Student: The target is 5-carboxymethyl-2-hydroxymuconate isomerase from Alphaproteobacteria.

Target sequence: MTEYAFPPHDPASLPIIGSDARFPVRRIYCVGRNYAAHVKEMGGDPNRSEPVIFTKAAESLVETGSEIQYPPNTTDMHYEIELVAAIGPDGVFGYGVGIDLTRRDLQSVAKSKGAPWSRAKDFAASAPCSDITPVDQVSLDKAHIVLRKNGEIVQHAKLSDMIWSVDEIIRQIGSDMDLGPGDLIYTGTPEGVGPCVAGDELEGGIEGLAPIRVRMI

Starting minibinder: NEIREALLRQYAEVLLGVTLTDEEFEAVLEKYNKFQAIAAKEDGDADANSDEGFEYQKAAYQNIVKAIR

Modelled complex:
């Protein structure tokens, strides 16, 4: 039995629709540039670039219903609505609706220097996620994704517009990483990203999945 | 099933920006099921994932809110 100098924290976790058990979260993988219209709105050429993979610490996770402190060291934090895949022992365990909160000003600086995106993407509460809907409860092949900010739709798109499908993302991550039970994958965001500030309320949904609701404070 | 309908109701409330009564959700569900039946008959060519299908579905949801309110 391993003795620790102080008690370890319990792992991050999410509720599961239709179950008293919780989904334990291990790693959070994120995919950027996975919608052509989003690549274009950011000034890129979707025909000349591929999606990119980055990570967020599991401690960045917050549940639906959370109040999120506006993060330090930014004046341009953006929402990004995303389908989240939850990986289990036998493949995809289920899906959620997540928000890839991004300090956009820091990301622009990192991109200009060819530096890592960690400060832009990986900060406290930067990965809100809904309850997880088990894979056998839903079909996503015709599903849409929507985000409302303060009651107005700011993102609305087809999941079929993803450049890498969920299966392709799993193959890409699995080719050089030990993708396994407890991993979450934020699969990219469609066009319509934009700023949010303290006081804003965000609600996101995907047909067949539990929604995400958070408030910036 | 009951879980699936509950989740569809929650999605509809996010999309429409309102809280639905049971009667209002039954109207939404009826129109959603009709749309899905039409989309299924068009398999093999244009589909719900086309830009035209996407815009049609968006307009259908918006029109449901106007009709029941």
């Amino acid at each position: 039995m391993t003795e620790y100098a102080f008690p370890p924290h319990d792992p991050a976790s999410l509720p599961i629709i239709g179950s008293d058990a919780r989904f334990p979260v291990r790693r959070i993988y994120c995919v950027g540039r996975n919608y052509a219209a989003h690549v274009k709105e950011m000034g890129g050429d979707p025909n000349r670039s591929e999606p990119v993979i980055f990570t967020k610490a599991a401690e960045s996770l917050v549940e639906t219903g959370s109040e999120i402190q506006y993060p330090p060291n930014t004046t341009d934090m953006h929402y990004e609505i995303e389908l989240v895949a939850a990986i289990g022992p036998d493949g995809v365990f289920g899906y959620g609706v997540g928000i890839d909160l991004t300090r956009r000003d820091l990301q622009s600086v990192a991109k200009s220097k060819g530096a890592p995106w960690s400060r832009a993407k990986d900060f406290a509460a930067s990965a809100p996620c809904s309850d997880i809907t088990p894979v056998d409860q839903v079909s996503l092949d015709k599903a849409h994704i929507v985000l409302r900010k303060n009651g107005e739709i700011v993102q609305h798109a087809k999941l079929s517009d993803m450049i890498w499908s969920v299966d392709e993302i799993i193959r890409q991550i699995g080719s050089d990483m030990d993708l396994g039970p407890g991993d979450l994958i934020y699969t990219g965001t469609p066009e319509g990203v934009g700023p949010c500030v303290a006081g804003d309320e965000l609600e996101g949904g995907i047909e067949g999945l539990a929604p995400i609701r958070v408030r910036m404070i | 099933n009951e879980i699936r309908e509950a989740l569809l109701r929650q999605y509809a409330e996010v999309l429409l920006g309102v809280t639905l009564t049971d009667e209002e959700f039954e109207a939404v569900l009826e129109k959603y099921n009709k749309f899905q039946a039409i989309a299924a008959k068009e398999d093999g060519d244009a589909d719900a994932n086309s830009d035209e299908g996407f815009e049609y579905q968006k307009a259908a949801y918006q029109n449901i809110v106007k009709a029941i309110r």

Every structure and binding outcome here is predicted, and none is measured.

The first step is R4L, in the binder's first helix, where the arginine only grazes target Q137. What happens?

Tutor: The replacement is predicted to weaken binding sharply, and the binder can no longer be placed reliably on the target. Such a light contact hardly explains so large a loss. The starting design remains the template, the best design so far on which each step builds.

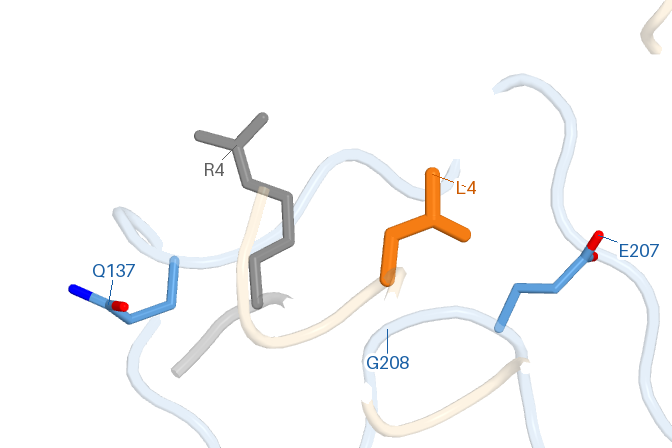
R4L laid onto the template's pose near target Q137, E207 and G208, with the old side chain gray, the new one orange and target residues blue. Each close-up shows one of several predicted models, with close polar atoms joined by dashes; the text goes by what most predictions agree on, which may be fewer bonds.

Student: Binder N49, in a loop, hydrogen-bonds to target S160 and the backbone of D141, and through its own backbone to K158. What about N49Y?

Tutor: It underperforms badly in silico, with no dependable bound structure. A tyrosine ring may be too bulky where this loop meets the target.

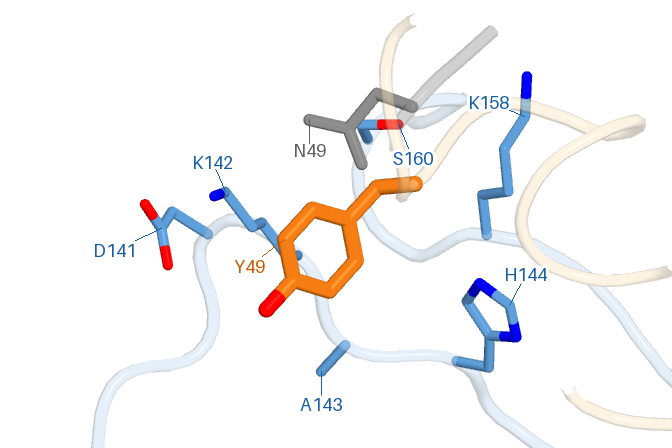
N49Y overlaid on the template's pose, with target D141, K142, K158 and S160.

Student: Next come V14N and Y32N together. In helix 1, V14 rests against target E203 and G204 while its backbone hydrogen-bonds to R148. Y32, in helix 2, has no lasting target contact.

Tutor: Predicted binding is much weaker, and the binder's placement becomes uncertain. Both replacements trade hydrophobic surface for a polar amide, which could harm the interface or the fold, but neither can be blamed alone.

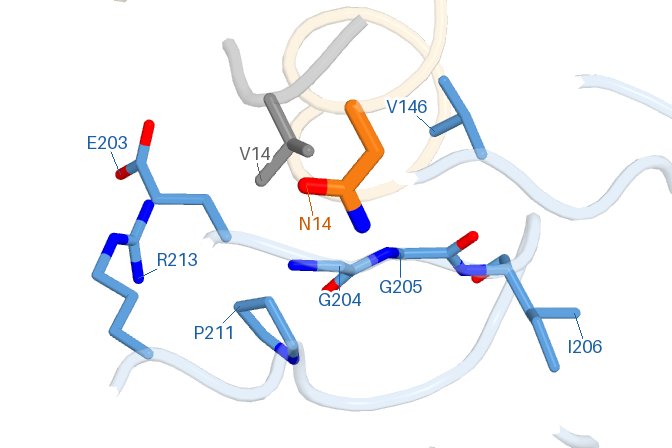
V14N laid onto the template's pose beside target E203, G204 and P211.

Student: What does E30A do? That glutamate in helix 2 has no regular partner on the target.

Tutor: It leaves predicted binding about level, so the template stays. Alanine finds no partner either, suggesting that this side chain matters little to the interface.

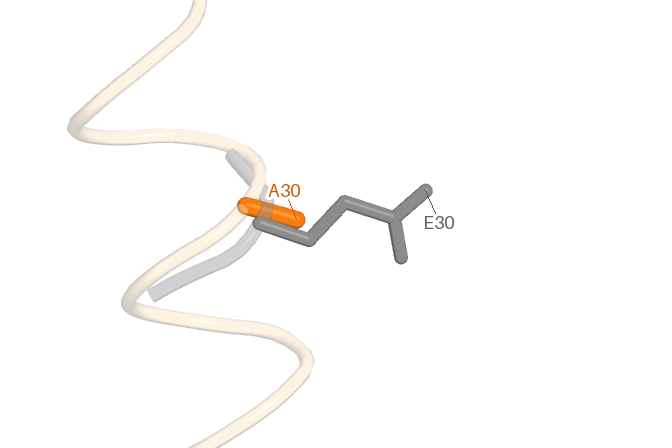
E30A, with no target residue near enough to be drawn.

Student: Y11, in helix 1, lies against target V146, G205, I206 and E207. How does Y11L fare?

Tutor: This one underperforms by a wide margin in silico and yields no trustworthy complex. Leucine is hydrophobic, but it probably cannot cover this stretch of the target as a broad, flat ring does.

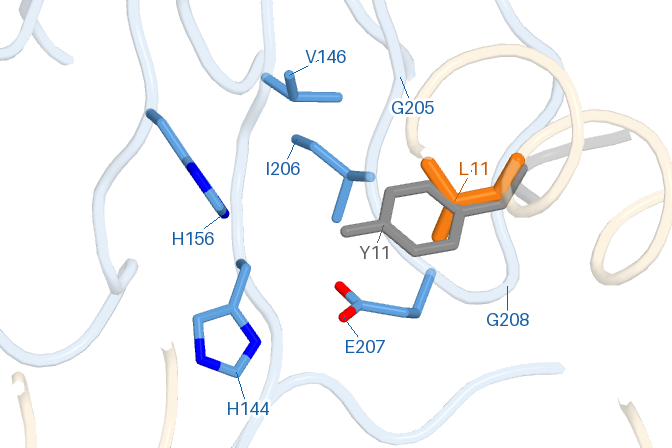
Y11L with target V146, G205, I206 and E207.

Student: Back in the loop, N49 has its hydrogen bonds to target D141, K158 and S160. What if the replacement is N49D?

Tutor: N49D is predicted to strengthen binding, and this variant becomes the template. The old hydrogen bonds go, and D49 settles against target K142 and K158. Aspartate keeps asparagine's size, unlike tyrosine, and its negative charge plausibly suits the two lysines.

Other contacts shift too. Binder L8, A39 and F54 gain contacts with target E207, K142 and V146, respectively, while binder A48 leaves K142 and binder D51 loses its salt bridge to K158.

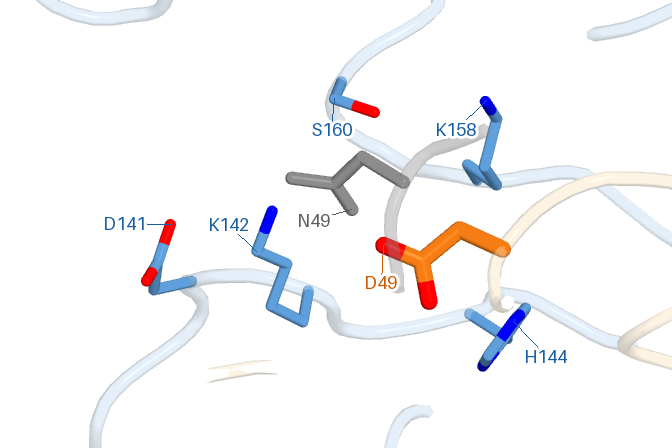
N49D among target D141, K142, H144, K158 and S160.

Student: With D49 in place, what about L15F plus E42K? The backbone of L15, in helix 1, hydrogen-bonds to target R148, and the binder's loop residue E42 makes no persistent contact.

Tutor: The pair is predicted to weaken binding greatly, leaving no clear binding position. Phenylalanine might crowd the area around target R148, though the charge reversal at binder position 42 could also contribute.

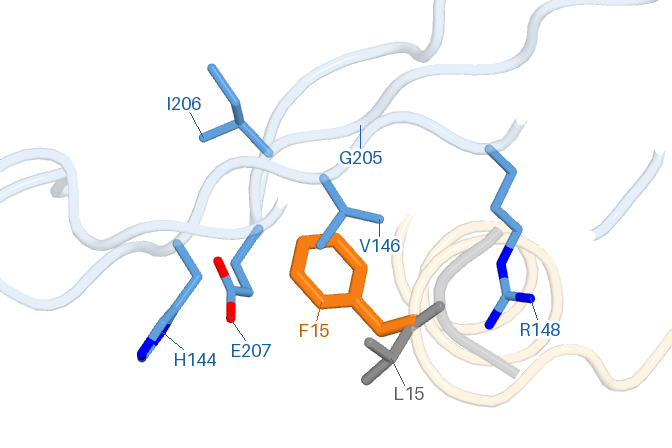
L15F near target H144, V146 and R148.

Student: And K34E in helix 2, with D45E in the loop? Neither original residue consistently reaches the target.

Tutor: The variant roughly matches the template in silico and is not kept. E45 just brushes target K142, while binder L7 and L8 lose their respective contacts with target L209 and E207. Those two contacts appear dispensable.

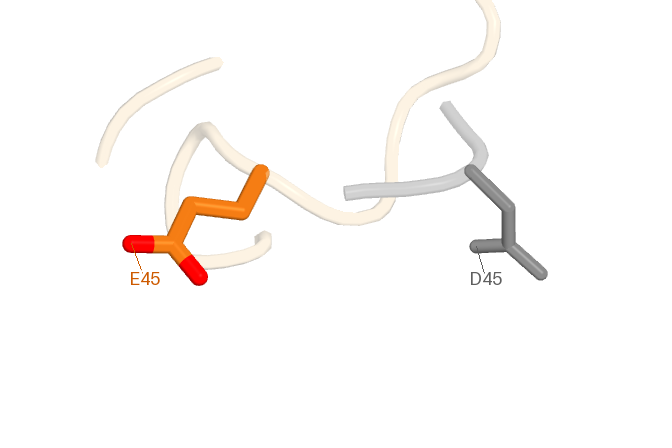
D45E, with the template laid onto the new pose and no target residue close enough to show.

Student: L7, in helix 1, nestles among target I17, G208, L209 and A210. What comes of L7W?

Tutor: Modelled binding weakens steeply, and no convincing complex emerges. The likely cause is size, since this nonpolar patch accommodates leucine but may lack room for tryptophan's double ring.

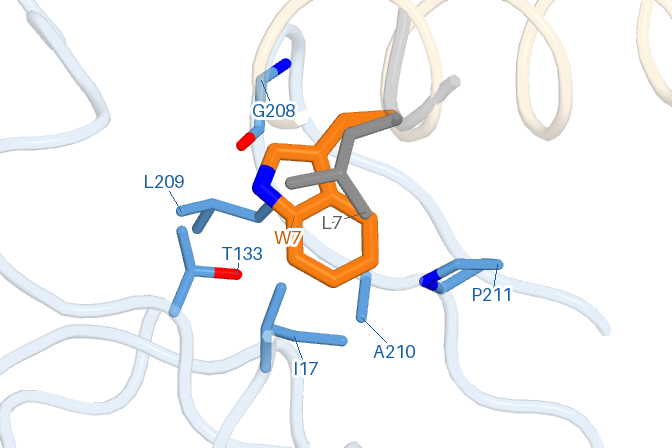
L7W superimposed on the template's pose, with target I17, G208, L209 and A210.

Student: L16, further along that helix, only skims target R148. How about L16K?

Tutor: It underperforms severely in silico, and where it would bind is unclear. Lysine may be repelled by the target's arginine, or the leucine may be needed to hold the binder's helices together.

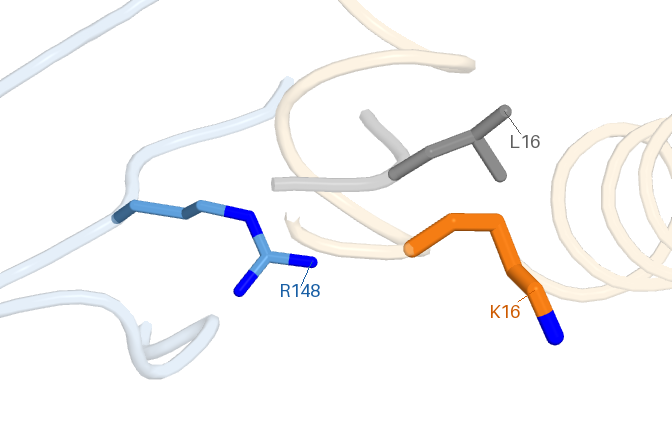
L16K laid onto the template's pose beside target R148.

Student: The next step pairs I3G with L16D, both in helix 1. I3 lightly touches target I17, G18 and Q137, and L16 has its faint contact with R148.

Tutor: Together they are predicted to weaken binding drastically, again without a reliable placement. Both charges at position 16 now accompany a loss, which points more toward missing hydrophobic packing than simple repulsion. However, glycine could also loosen the helix, so this step cannot separate the causes.

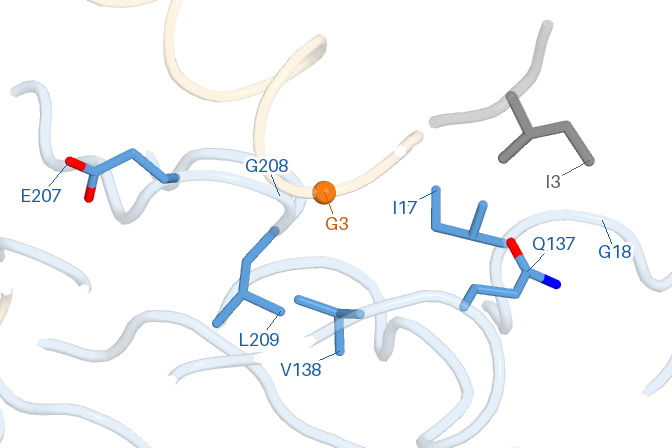
I3G overlaid on the template's pose near target I17, G18 and Q137.

Student: A59, in helix 3, has no stable contact with the target. What does A59E give?

Tutor: It underperforms in silico, plainly though not drastically. E59 makes no lasting contact either, yet binder D49 loses its packing against target K158, and binder F54 against target V146. The effect seems indirect, perhaps a shift of helix 3 to accommodate a larger, charged side chain.

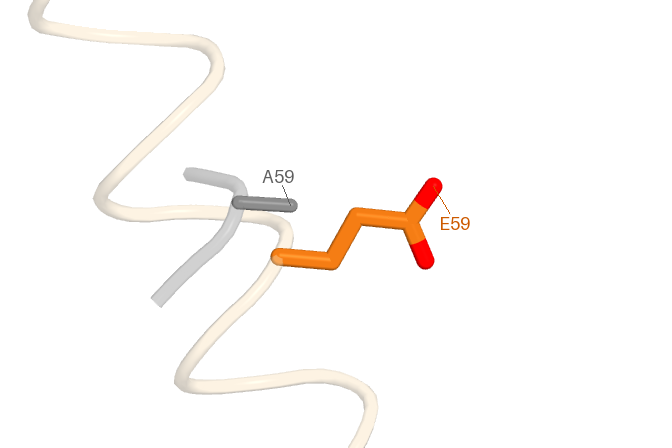
A59E, with no target residue within drawing distance.

Student: In the current template, Y11 covers target G205, I206 and E207. What about Y11R?

Tutor: Binding is predicted to weaken greatly, with no well-defined complex. Arginine could in principle pair with target E207, but as it and leucine both fare poorly, the position seems to need tyrosine's particular shape and chemistry.

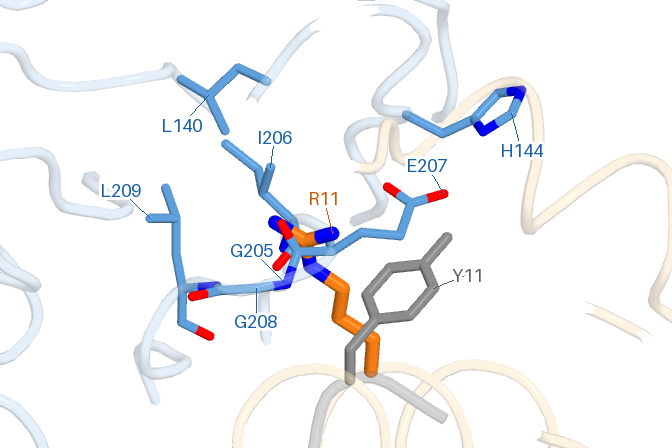
Y11R laid onto the template's pose, with target H144, G205, I206 and E207.

Student: And L15R alone, at the helix 1 residue whose backbone bonds to target R148?

Tutor: In silico it underperforms heavily, and its position on the target is unresolved. Arginine has the same backbone, so the side chain evidently matters too. Repulsion from target R148 is possible, though a need for leucine's fit would also account for the step containing L15F.

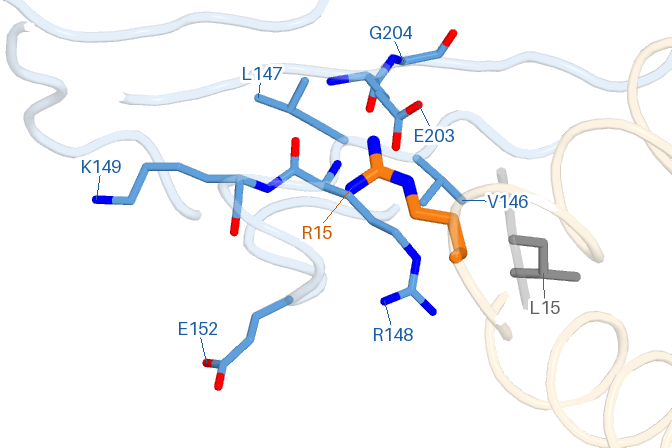
L15R superimposed on the template's pose near target V146, R148 and E203.

Student: What happens with A12V in helix 1 and E42G in the loop? Neither original residue keeps up a contact with the target.

Tutor: This variant outperforms in silico and becomes the template, retaining D49. Neither new residue engages the target steadily. Elsewhere, binder V14 gains packing against target P211, and binder Y32 hydrogen-bonds to target E207. Binder L7, L8 and A39 lose contacts with target L209, E207 and K142, respectively.

Valine may adjust how the helices pack, or glycine may let the loop relax. Since they arrive together, neither can take the credit.

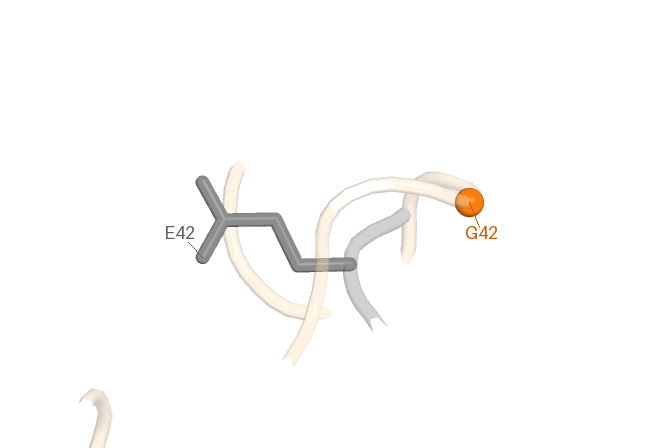
E42G, with the previous template laid onto the new pose and no target residue near enough to appear.

Student: What about L7I with E13K, both in helix 1? L7 now sits against target I17, G208 and A210, and E13 just reaches target R213.

Tutor: They are predicted to weaken binding, so neither is carried forward. I7 keeps target I17 and G208 but trades A210 for L209, and K13 forms a salt bridge with target E203. Isoleucine's branching may fit the patch or the helix less well, although either replacement could be responsible. A new salt bridge does not guarantee a better design.

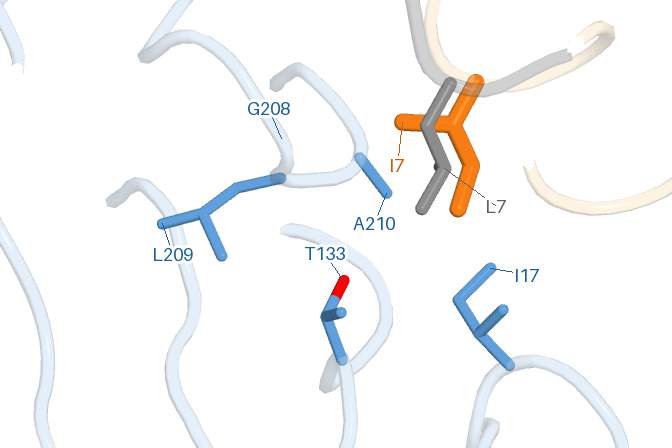
L7I with target I17, G208, L209 and A210.

Student: Which design comes out best overall?

Tutor: The one carrying N49D, A12V and E42G. It far outperforms the starting design in silico, and its interface is predicted with confidence.

Final sequence: NEIREALLRQYVEVLLGVTLTDEEFEAVLEKYNKFQAIAAKGDGDADADSDEGFEYQKAAYQNIVKAIR

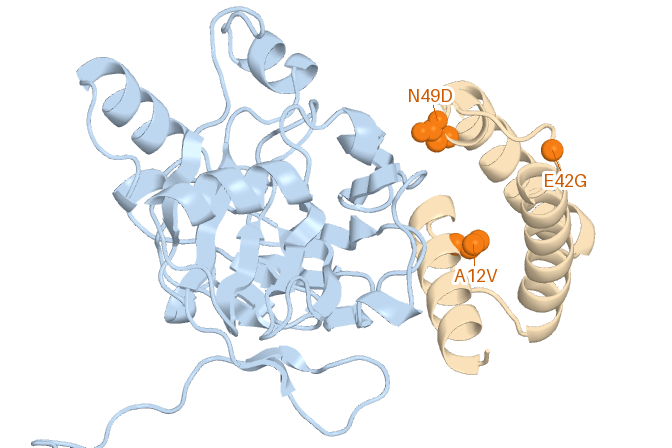
The whole final complex, with the target pale blue, the binder pale orange and the side chains that differ from the start as orange spheres.

Student: So what does this target want from a binder?

Tutor: The predictions favor a first helix with a closely fitted, mostly hydrophobic face. That means leucine at 7 against target I17, G208 and A210, tyrosine at 11 across target G205 to E207, and valine at 14 against target E203, G204 and P211. The backbones of binder V14 and L15 hydrogen-bond to target R148. Binder Q10 rests on target P211, and binder R4 bonds to the backbone of target D136 and Q137 in the final model.

Beyond that helix, they favor a small acidic residue at 49, beside target K142 and with its backbone bonded to H144. Two binder aromatics add to the modelled interface, Y32 at target E207 and F54 against target H144, V146 and H156, although neither is tested alone.

The predictions argue against large rings at 7 or 49, leucine at 4, leucine or arginine at 11, positive charge in place of the leucines at 15 or 16, and glutamate at 59. The replacements tried at 30, 34 and 45 make little difference, while V12 with G42 is favored, apparently by helping other residues meet the target.